Q: The target is the putative deoxyribonuclease YabD from Myxococcia.

Target sequence: MLIDSHAHLDLDDYRGDLDAVIARSREAGLARVVCVGLWRGPGDFGNALALADRDPGFFAATIGIHPHEAARVPEEDWGRHEALARDPRVAAVGETGLDFHYDHSPRDVQEAAFRRSLRTARAAGKPVVIHVREADAACLRVLREEGVPEAGGVIHCFTGDAPAARAYLDLGLYVSVAGIVTFKTAEPIREAVRIVPRDRLLVETDSPFLAPIPFRGKRNEPAHVVETARRVAELWGAPLEEVAARTAENTRRLFRLA

Starting nanobody sequence: QVQLVESGGGMVQPGGSLRLSCAASGFSVTSGYMSWVRRAPGKGPEWVSTIDGRFGYTYYADSVKGRFTISRDNAKNTLYLQMNSLKPEDTALYYCARSYDWDGNPEYFSHWGQGTQVTVSS

The two are predicted to dock like this:
């Protein structure tokens, strides 16, 4: 059975049919979905914990402050984030990191927020879920200076190349692959997948975004992780069942799931 | 039952302004990405502007940056394109479109309106 290691099922995108989305996920053979909750306004870290409470055998939750929002977070919400990170129901701190593609917050502000989230994860004994887009050099510098939390971490939705993947692996991180691996232009990502050790790879959808071919452009959902896993199976030269077993075990290990 | 219906097109002199509307039904404009795309006579689709439904961030093609503004009214479930300082080169059939595509590539837009004609006469 597969685990989707990163999805935003608490977003309004799913308000009208979430139960059907969950049912399709189970029918597709998913054992679990890691729901990533993000700060989205004063006092509001989304509803990932509500999903985990609703079905704790299926959902896990993370809580984070995305680099896009870094400049908007008031100081008291950083305090709330620290408290949430210590909550036993929170499997990881994240999504955090750097996005130099969109630059929705100043880069120095993104970096300060990323460092703060890394310290929060370390203090809480939790792993970290890291967003990196067109910022591998800066991300590696920050991780080397701050240290990766002892509980570990993952580069979610990897969009780099094999040298970048190697550098993150050398720091002890997992690498997670989303539906972008199926895209025509994603050969550097596919080359990176070929060199990531099988005990360090996760799969995800990043729902509602990044639907794999043939669903590209449509609203993604956790059931579509099967297509991403099939592409990984081709890259490994292995049966889908091995990809499912390995990536699910890696996800359970990182997020400390039963 | 996703539907997108554009309106507000017409004829305008160079330097003039128009506001296009796109009434959406069957989904919320606060989900996914909503875009304006145009087709000049004899040409393929050209991406114009996108709004991120969730966060409200906006993006523009270089050819329209500073002149066009994408916006929305969530209560009316309607997308807008305010077009100022119009040029003859802006003459096109303007479509609104919906996608969850990463880079805004029109090839992967999932739903399209019928379009509204904008003509900038010299």
């Amino acid at each position: 059975m597969l685990i989707d290691s990163h999805a935003h099922l608490d977003l309004d995108d799913y308000r009208g049919d979430l139960d059907a989305v969950i049912a399709r996920s189970r029918e597709a053979g998913l054992a679990r979905v890691v729901c990533v909750g993000l700060w989205r306004g004063p006092g509001d870290f989304g509803n990932a914990l509500a999903l985990a409470d609703r079905d704790p055998g299926f959902f896990a939750a993370t809580i984070g402050i995305h680099p896009h929002e870094a400049a908007r977070v008031p100081e008291e919400d950083w305090g709330r984030h620290e408290a949430l990170a210590r909550d036993p129901r929170v499997a990881a701190v994240g999504e955090t990191g750097l996005d130099f593609h969109y630059d929705h917050s100043p880069r120095d502000v993104q970096e300060a927020a990323f460092r703060r989230s890394l310290r929060t994860a370390r203090a809480a004994g939790k792993p970290v879920v890291i967003h990196v887009r067109e910022a591998d050099a800066a991300c590696l510098r920050v991780l080397r200076e701050e240290g990766v939390p002892e509980a570990g971490g993952v580069i979610h939705c990897f969009t780099g190349d094999a040298p970048a993947a190697r550098a993150y692996l050398d720091l002890g991180l997992y690498v997670s692959v989303a539906g972008i691996v199926t895209f025509k232009t994603a050969e550097p990502i596919r080359e990176a997948v070929r060199i990531v050790p099988r005990d360090r790879l996760l799969v995800e959808t990043d729902s509602p975004f990044l639907a794999p071919i043939p669903f590209r452009g449509k609203r993604n959902e956790p059931a579509h992780v099967v297509e991403t896993a099939r592409r990984v199976a081709e890259l490994w030269g292995a049966p889908l069942e091995e990809v499912a077993a390995r990536t699910a075990e890696n996800t359970r290990r990182l997020f400390r799931l039963a | 039952q996703v539907q997108l219906v554009e309106s507000g097109g017409g004829m305008v002199q160079p330097g003039g302004s128009l506001r296009l509307s796109c009434a959406a039904s069957g989904f919320s404009v606060t989900s996914g990405y909503m875009s304006w795309v145009r087709r000049a006579p004899g040409k393929g689709p050209e991406w114009v502007s996108t709004i991120d439904g969730r966060f409200g961030y906006t993006y523009y093609a270089d050819s329209v940056k500073g002149r066009f503004t994408i916006s929305r009214d969530n209560a009316k479930n309607t997308l807008y394109l305010q077009m100022n300082s119009l040029k003859p080169e802006d003459t096109a059939l303007y479509y609104c479109a919906r996608s969850y595509d990463w880079d805004g590539n029109p090839e992967y837009f999932s739903h399209w309106g019928q379009g509204t004609q904008v003509t900038v006469s010299s």

A: All structures and binding outcomes here are computed, with no measured affinities behind them.

Q: Numbering sequentially along each chain, what comes of swapping the binder's phenylalanine 55 to tyrosine and tyrosine 57 to threonine, both in CDR2?

A: The mutant is inferior by the score, so the starting design remains the parent, the best design so far. Phe55 rests against target Glu69, while Tyr57 hydrogen-bonds to the target's Glu69 and His68 backbone and lies against its His104.

In the mutant the pose shifts. Tyr55 meets target His66, His68 and His104, with a backbone hydrogen bond to the last, and Thr57 touches target Tyr102 and bonds to His104. Elsewhere, binder Arg98 gains a salt bridge to target Asp13, but binder Tyr59 loses its bond to His104. The gains apparently do not repay the losses.

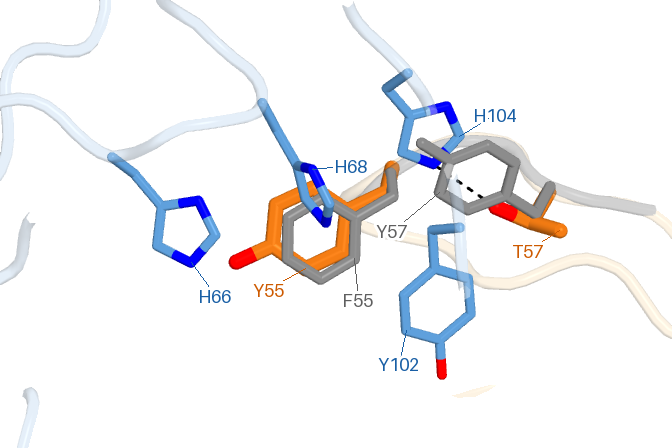
Phenylalanine 55 to tyrosine and tyrosine 57 to threonine, with the old binder laid onto the new pose, old side chains gray, new ones orange, and target His66, His68, Tyr102 and His104 blue. Here and below, any dashes link polar atoms that lie close in one sampled model; the text counts only contacts that most of the models share.

Q: What about arginine 54 to lysine in CDR2, with aspartate 101 to threonine in CDR3?

A: By the score it is far inferior. In the parent, Arg54 leans on target Leu11 and Asp101 forms a salt bridge with target Arg216. The mutant cannot be placed reliably on the target. Lysine keeps its position's charge and threonine does not, so the salt bridge is the likelier loss, though the swaps are not separated.

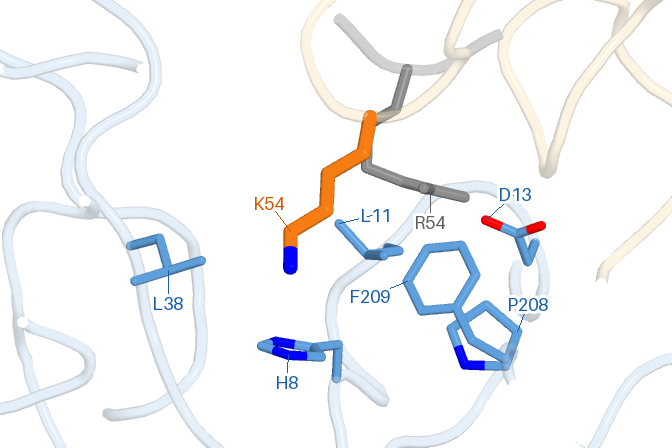
Arginine 54 to lysine, near target Leu11, Asp13 and Phe209.

Q: And serine 31 to histidine in CDR1, with tyrosine 100 to leucine in CDR3?

A: This pair is far inferior to the parent by the score. Binder Ser31 touches target Asp13. Binder Tyr100 hydrogen-bonds to that aspartate, nestles among target Pro208, Phe209, Lys218 and Arg219, and bonds backbone to backbone with target Gly217. No dependable pose emerges for the mutant. Leucine lacks both the ring and the hydroxyl, which may matter, but histidine could share the blame.

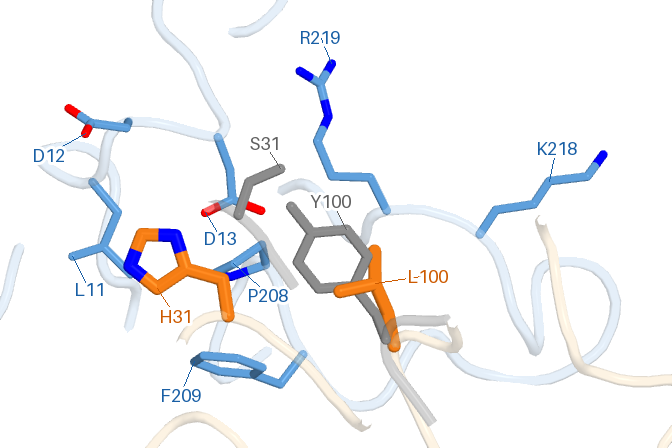
Tyrosine 100 to leucine and serine 31 to histidine, with target Asp13, Pro208, Phe209, Lys218 and Arg219.

Q: How does glycine 32 to histidine in CDR1 fare alongside tyrosine 108 to asparagine in CDR3?

A: The score rates it far inferior. The parent's Gly32 backbone hydrogen-bonds to target Asp13, and its Tyr108 lies against target Arg216. Histidine might crowd the first site and asparagine might cover the second poorly, but the mutant's placement is too uncertain to tell.

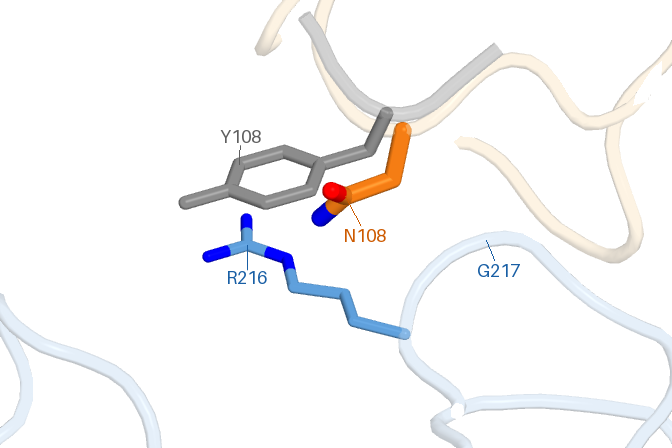
Tyrosine 108 to asparagine, laid onto the parent's pose beside target Arg216 and Gly217.

Q: What does aspartate 101 to asparagine do alone?

A: It leaves the design far inferior by the score. Asparagine is nearly the same shape but neutral, so it cannot keep the salt bridge to target Arg216, and no trustworthy pose is found. This suggests that the charge itself matters.

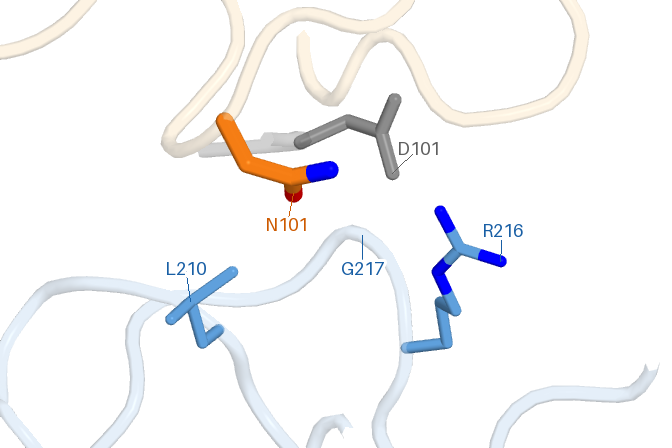
Aspartate 101 to asparagine, with target Leu210, Arg216 and Gly217.

Q: What about tyrosine 33 to phenylalanine in CDR1, plus asparagine 105 to aspartate in CDR3?

A: That mutant is inferior by the score. Either ring at binder position 33 sits against target Phe209, and neither residue at 105 makes lasting contact with the target. The contacts do not explain the decline.

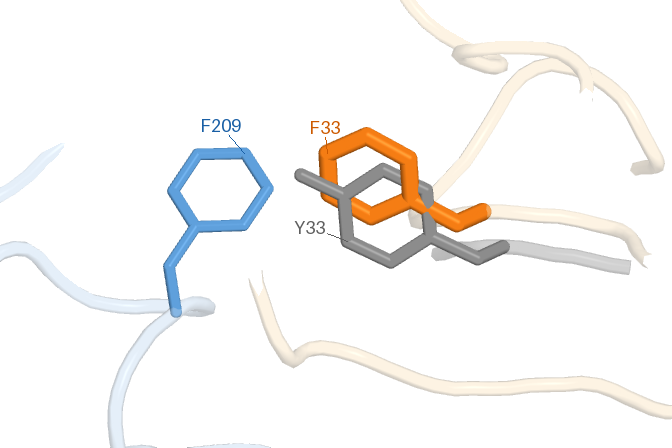
Tyrosine 33 to phenylalanine, beside target Phe209.

Q: Suppose the swaps are tyrosine 57 to histidine and tyrosine 100 to asparagine?

A: The result is far inferior by the score. In the parent, Tyr57 bonds to target His68 and Glu69, and Tyr100 to target Asp13 and Gly217. The mutant has no clear position on the target. Both replacements can form hydrogen bonds, but may be too short to reach the same partners and fill the same space.

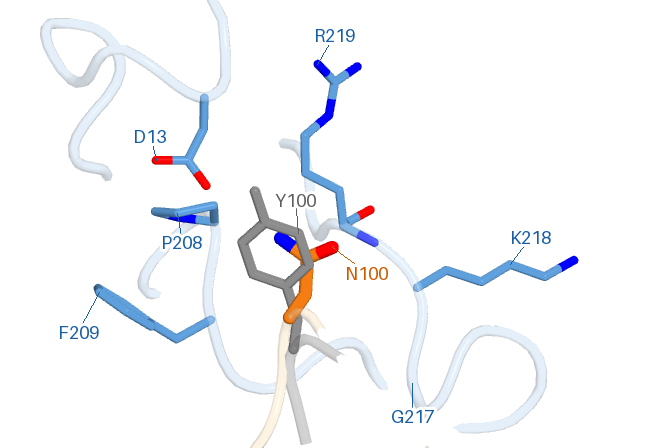
Tyrosine 100 to asparagine, among target Asp13, Pro208, Phe209, Gly217, Lys218 and Arg219.

Q: And tyrosine 100 to aspartate by itself?

A: By the score, this too is far inferior. The ring that fits against target Pro208 and Phe209 is gone, and a negative charge would sit near target Asp13. With no reliable pose, that explanation is an inference, but every mutant lacking this tyrosine fares badly.

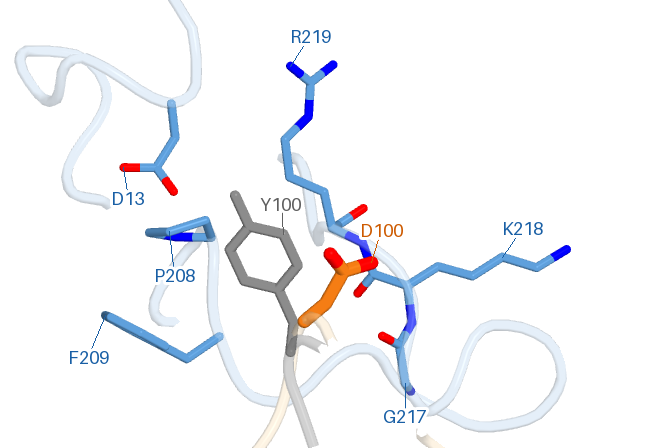
Tyrosine 100 to aspartate, laid onto the parent's pose among target Asp13, Pro208, Phe209, Lys218 and Arg219.

Q: What happens with glycine 32 to asparagine?

A: It comes out far inferior by the score. Glycine's backbone hydrogen bond to target Asp13 disappears, and Asn32 only grazes that residue. Binder Ser31 also loses touch with Asp13, and binder Tyr59 loses its bond to target His104. New hydrogen bonds, from binder Tyr33 to target Tyr102 and binder Asp101 to the target's Gly217 backbone, do not compensate. CDR1 probably needs glycine's small size or flexibility to approach Asp13.

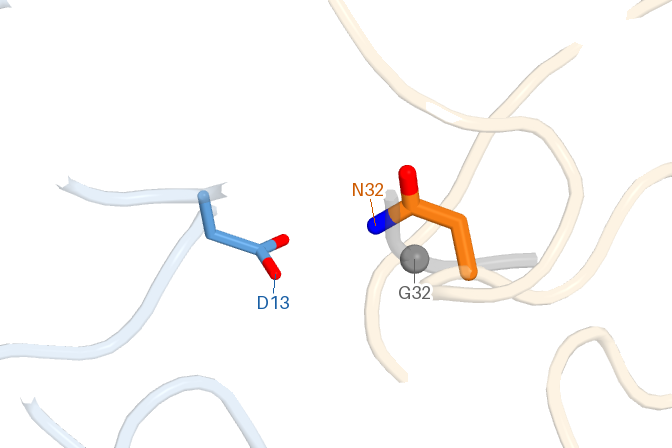
Glycine 32 to asparagine, beside target Asp13.

Q: How about aspartate 101 to valine?

A: The score marks it far inferior to the parent. Valine is branched and nonpolar, with no charge to offer target Arg216, and the predicted pose becomes unreliable. As with threonine and asparagine here, losing the salt bridge is a plausible cause.

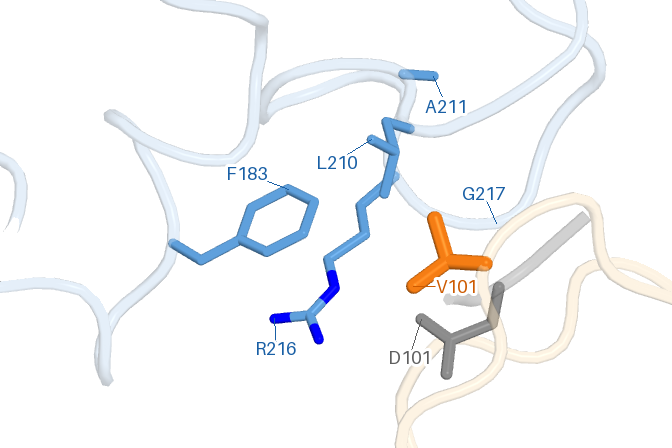
Aspartate 101 to valine, with target Phe183, Leu210, Arg216 and Gly217.

Q: What of glycine 32 to lysine, together with serine 99 to leucine in CDR3?

A: Together they are far inferior by the score. The parent's Gly32 bonds to target Asp13, while its Ser99 just brushes target Gly217. The mutant's contacts cannot be trusted, but the outcome fits a need for glycine at 32. Leucine's own effect is unknown.

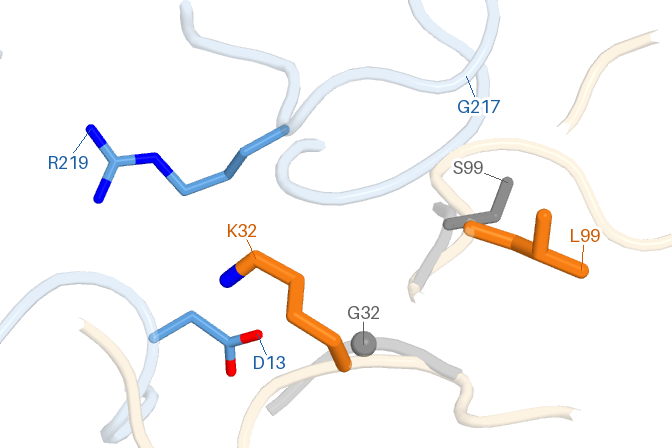
Glycine 32 to lysine and serine 99 to leucine, laid onto the parent's pose near target Asp13, Gly217 and Arg219.

Q: And arginine 54 to methionine, with tryptophan 102 to arginine in CDR3?

A: This mutant is superior by the score and becomes the parent, carrying both swaps forward. Where binder Arg54 touches target Leu11, Met54 lies against target Arg40, which a neutral, flexible chain may approach more easily. Binder Arg102 keeps tryptophan's contacts with target Arg133 and Leu210, but brings its positive charge close to that of Arg133. That would normally be a cost, so the contacts do not fully explain the gain, and neither swap can claim it alone.

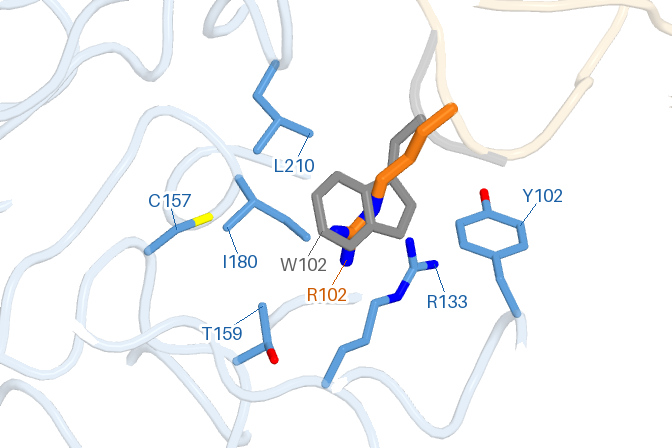
Tryptophan 102 to arginine, with target Tyr102, Arg133, Thr159, Ile180 and Leu210.

Q: On that parent, what does serine 110 to tryptophan in CDR3 do?

A: By the score it is superior, and the swap is kept. Serine only skims target Gly217, whereas tryptophan rests against target Lys218 and Arg219. Its broad ring probably covers the long hydrocarbon portions of those side chains, extending the interface along a loop that CDR3 already engages.

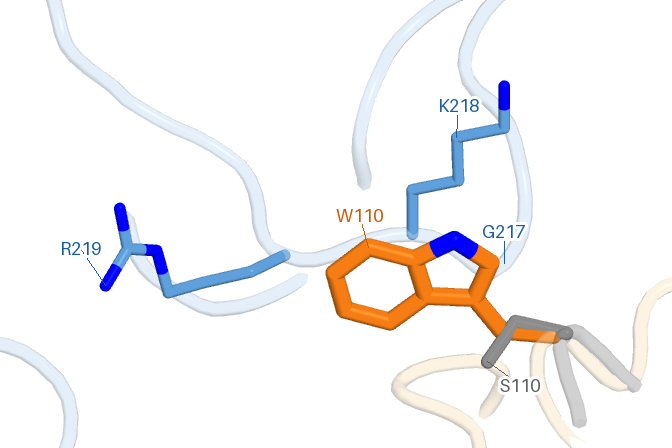
Serine 110 to tryptophan, beside target Gly217, Lys218 and Arg219.

Q: What about threonine 30 to serine in CDR1, with glycine 104 to phenylalanine in CDR3?

A: The pair is superior to its parent by the score, so both swaps stay. Binder position 30 has no persistent target contact before or after. Binder Gly104 has none either, and Phe104 makes only glancing contact with target Tyr102. These contacts are too slight to explain the improvement.

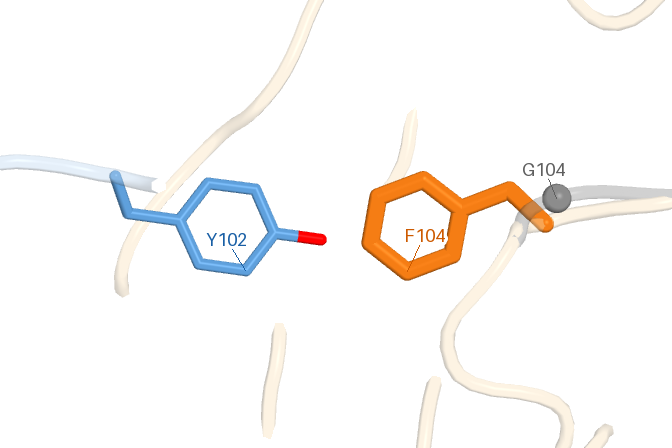
Glycine 104 to phenylalanine, near target Tyr102.

Q: Which design is best overall?

A: That latest mutant, which is far superior to the start by the score and has a confidently predicted interface. It carries Ser30, Met54, Arg102, Phe104 and Trp110.

Final sequence: QVQLVESGGGMVQPGGSLRLSCAASGFSVSSGYMSWVRRAPGKGPEWVSTIDGMFGYTYYADSVKGRFTISRDNAKNTLYLQMNSLKPEDTALYYCARSYDRDFNPEYFWHWGQGTQVTVSS

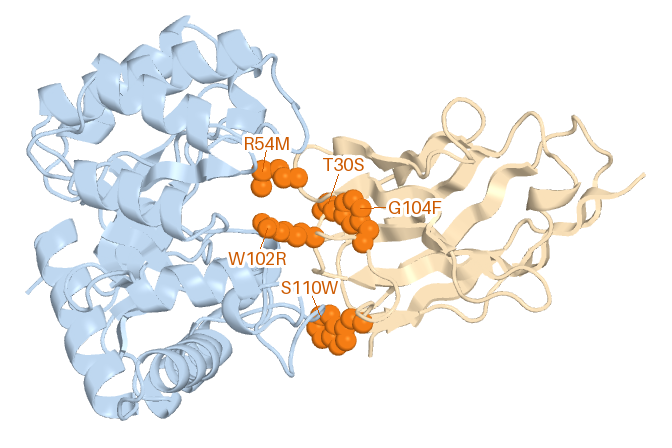
The whole final complex, with the target pale blue, the binder pale orange and side chains that differ from the start as orange spheres.

Q: What does this target want from a binder?

A: The predictions favor a close fit around target Asp13 and the target loop from Arg216 to Arg219. On the binder, single swaps support glycine at 32, tyrosine at 100, a negative charge at 101 and a large aromatic ring at 110. Binder Asp103 and Tyr108 also engage Arg216, though neither is changed alone.

Paired swaps give weaker support to the binder's Tyr33 against target Phe209, and to its Phe55 and Tyr57 around target Glu69. Methionine at 54 with arginine at 102, and serine at 30 with phenylalanine at 104, are favored as pairs.

The predictions argue against adding a side chain at 32, neutralizing 101, or trading the tyrosine at 100 for something smaller. They favor keeping those anchors and adding contact beside them.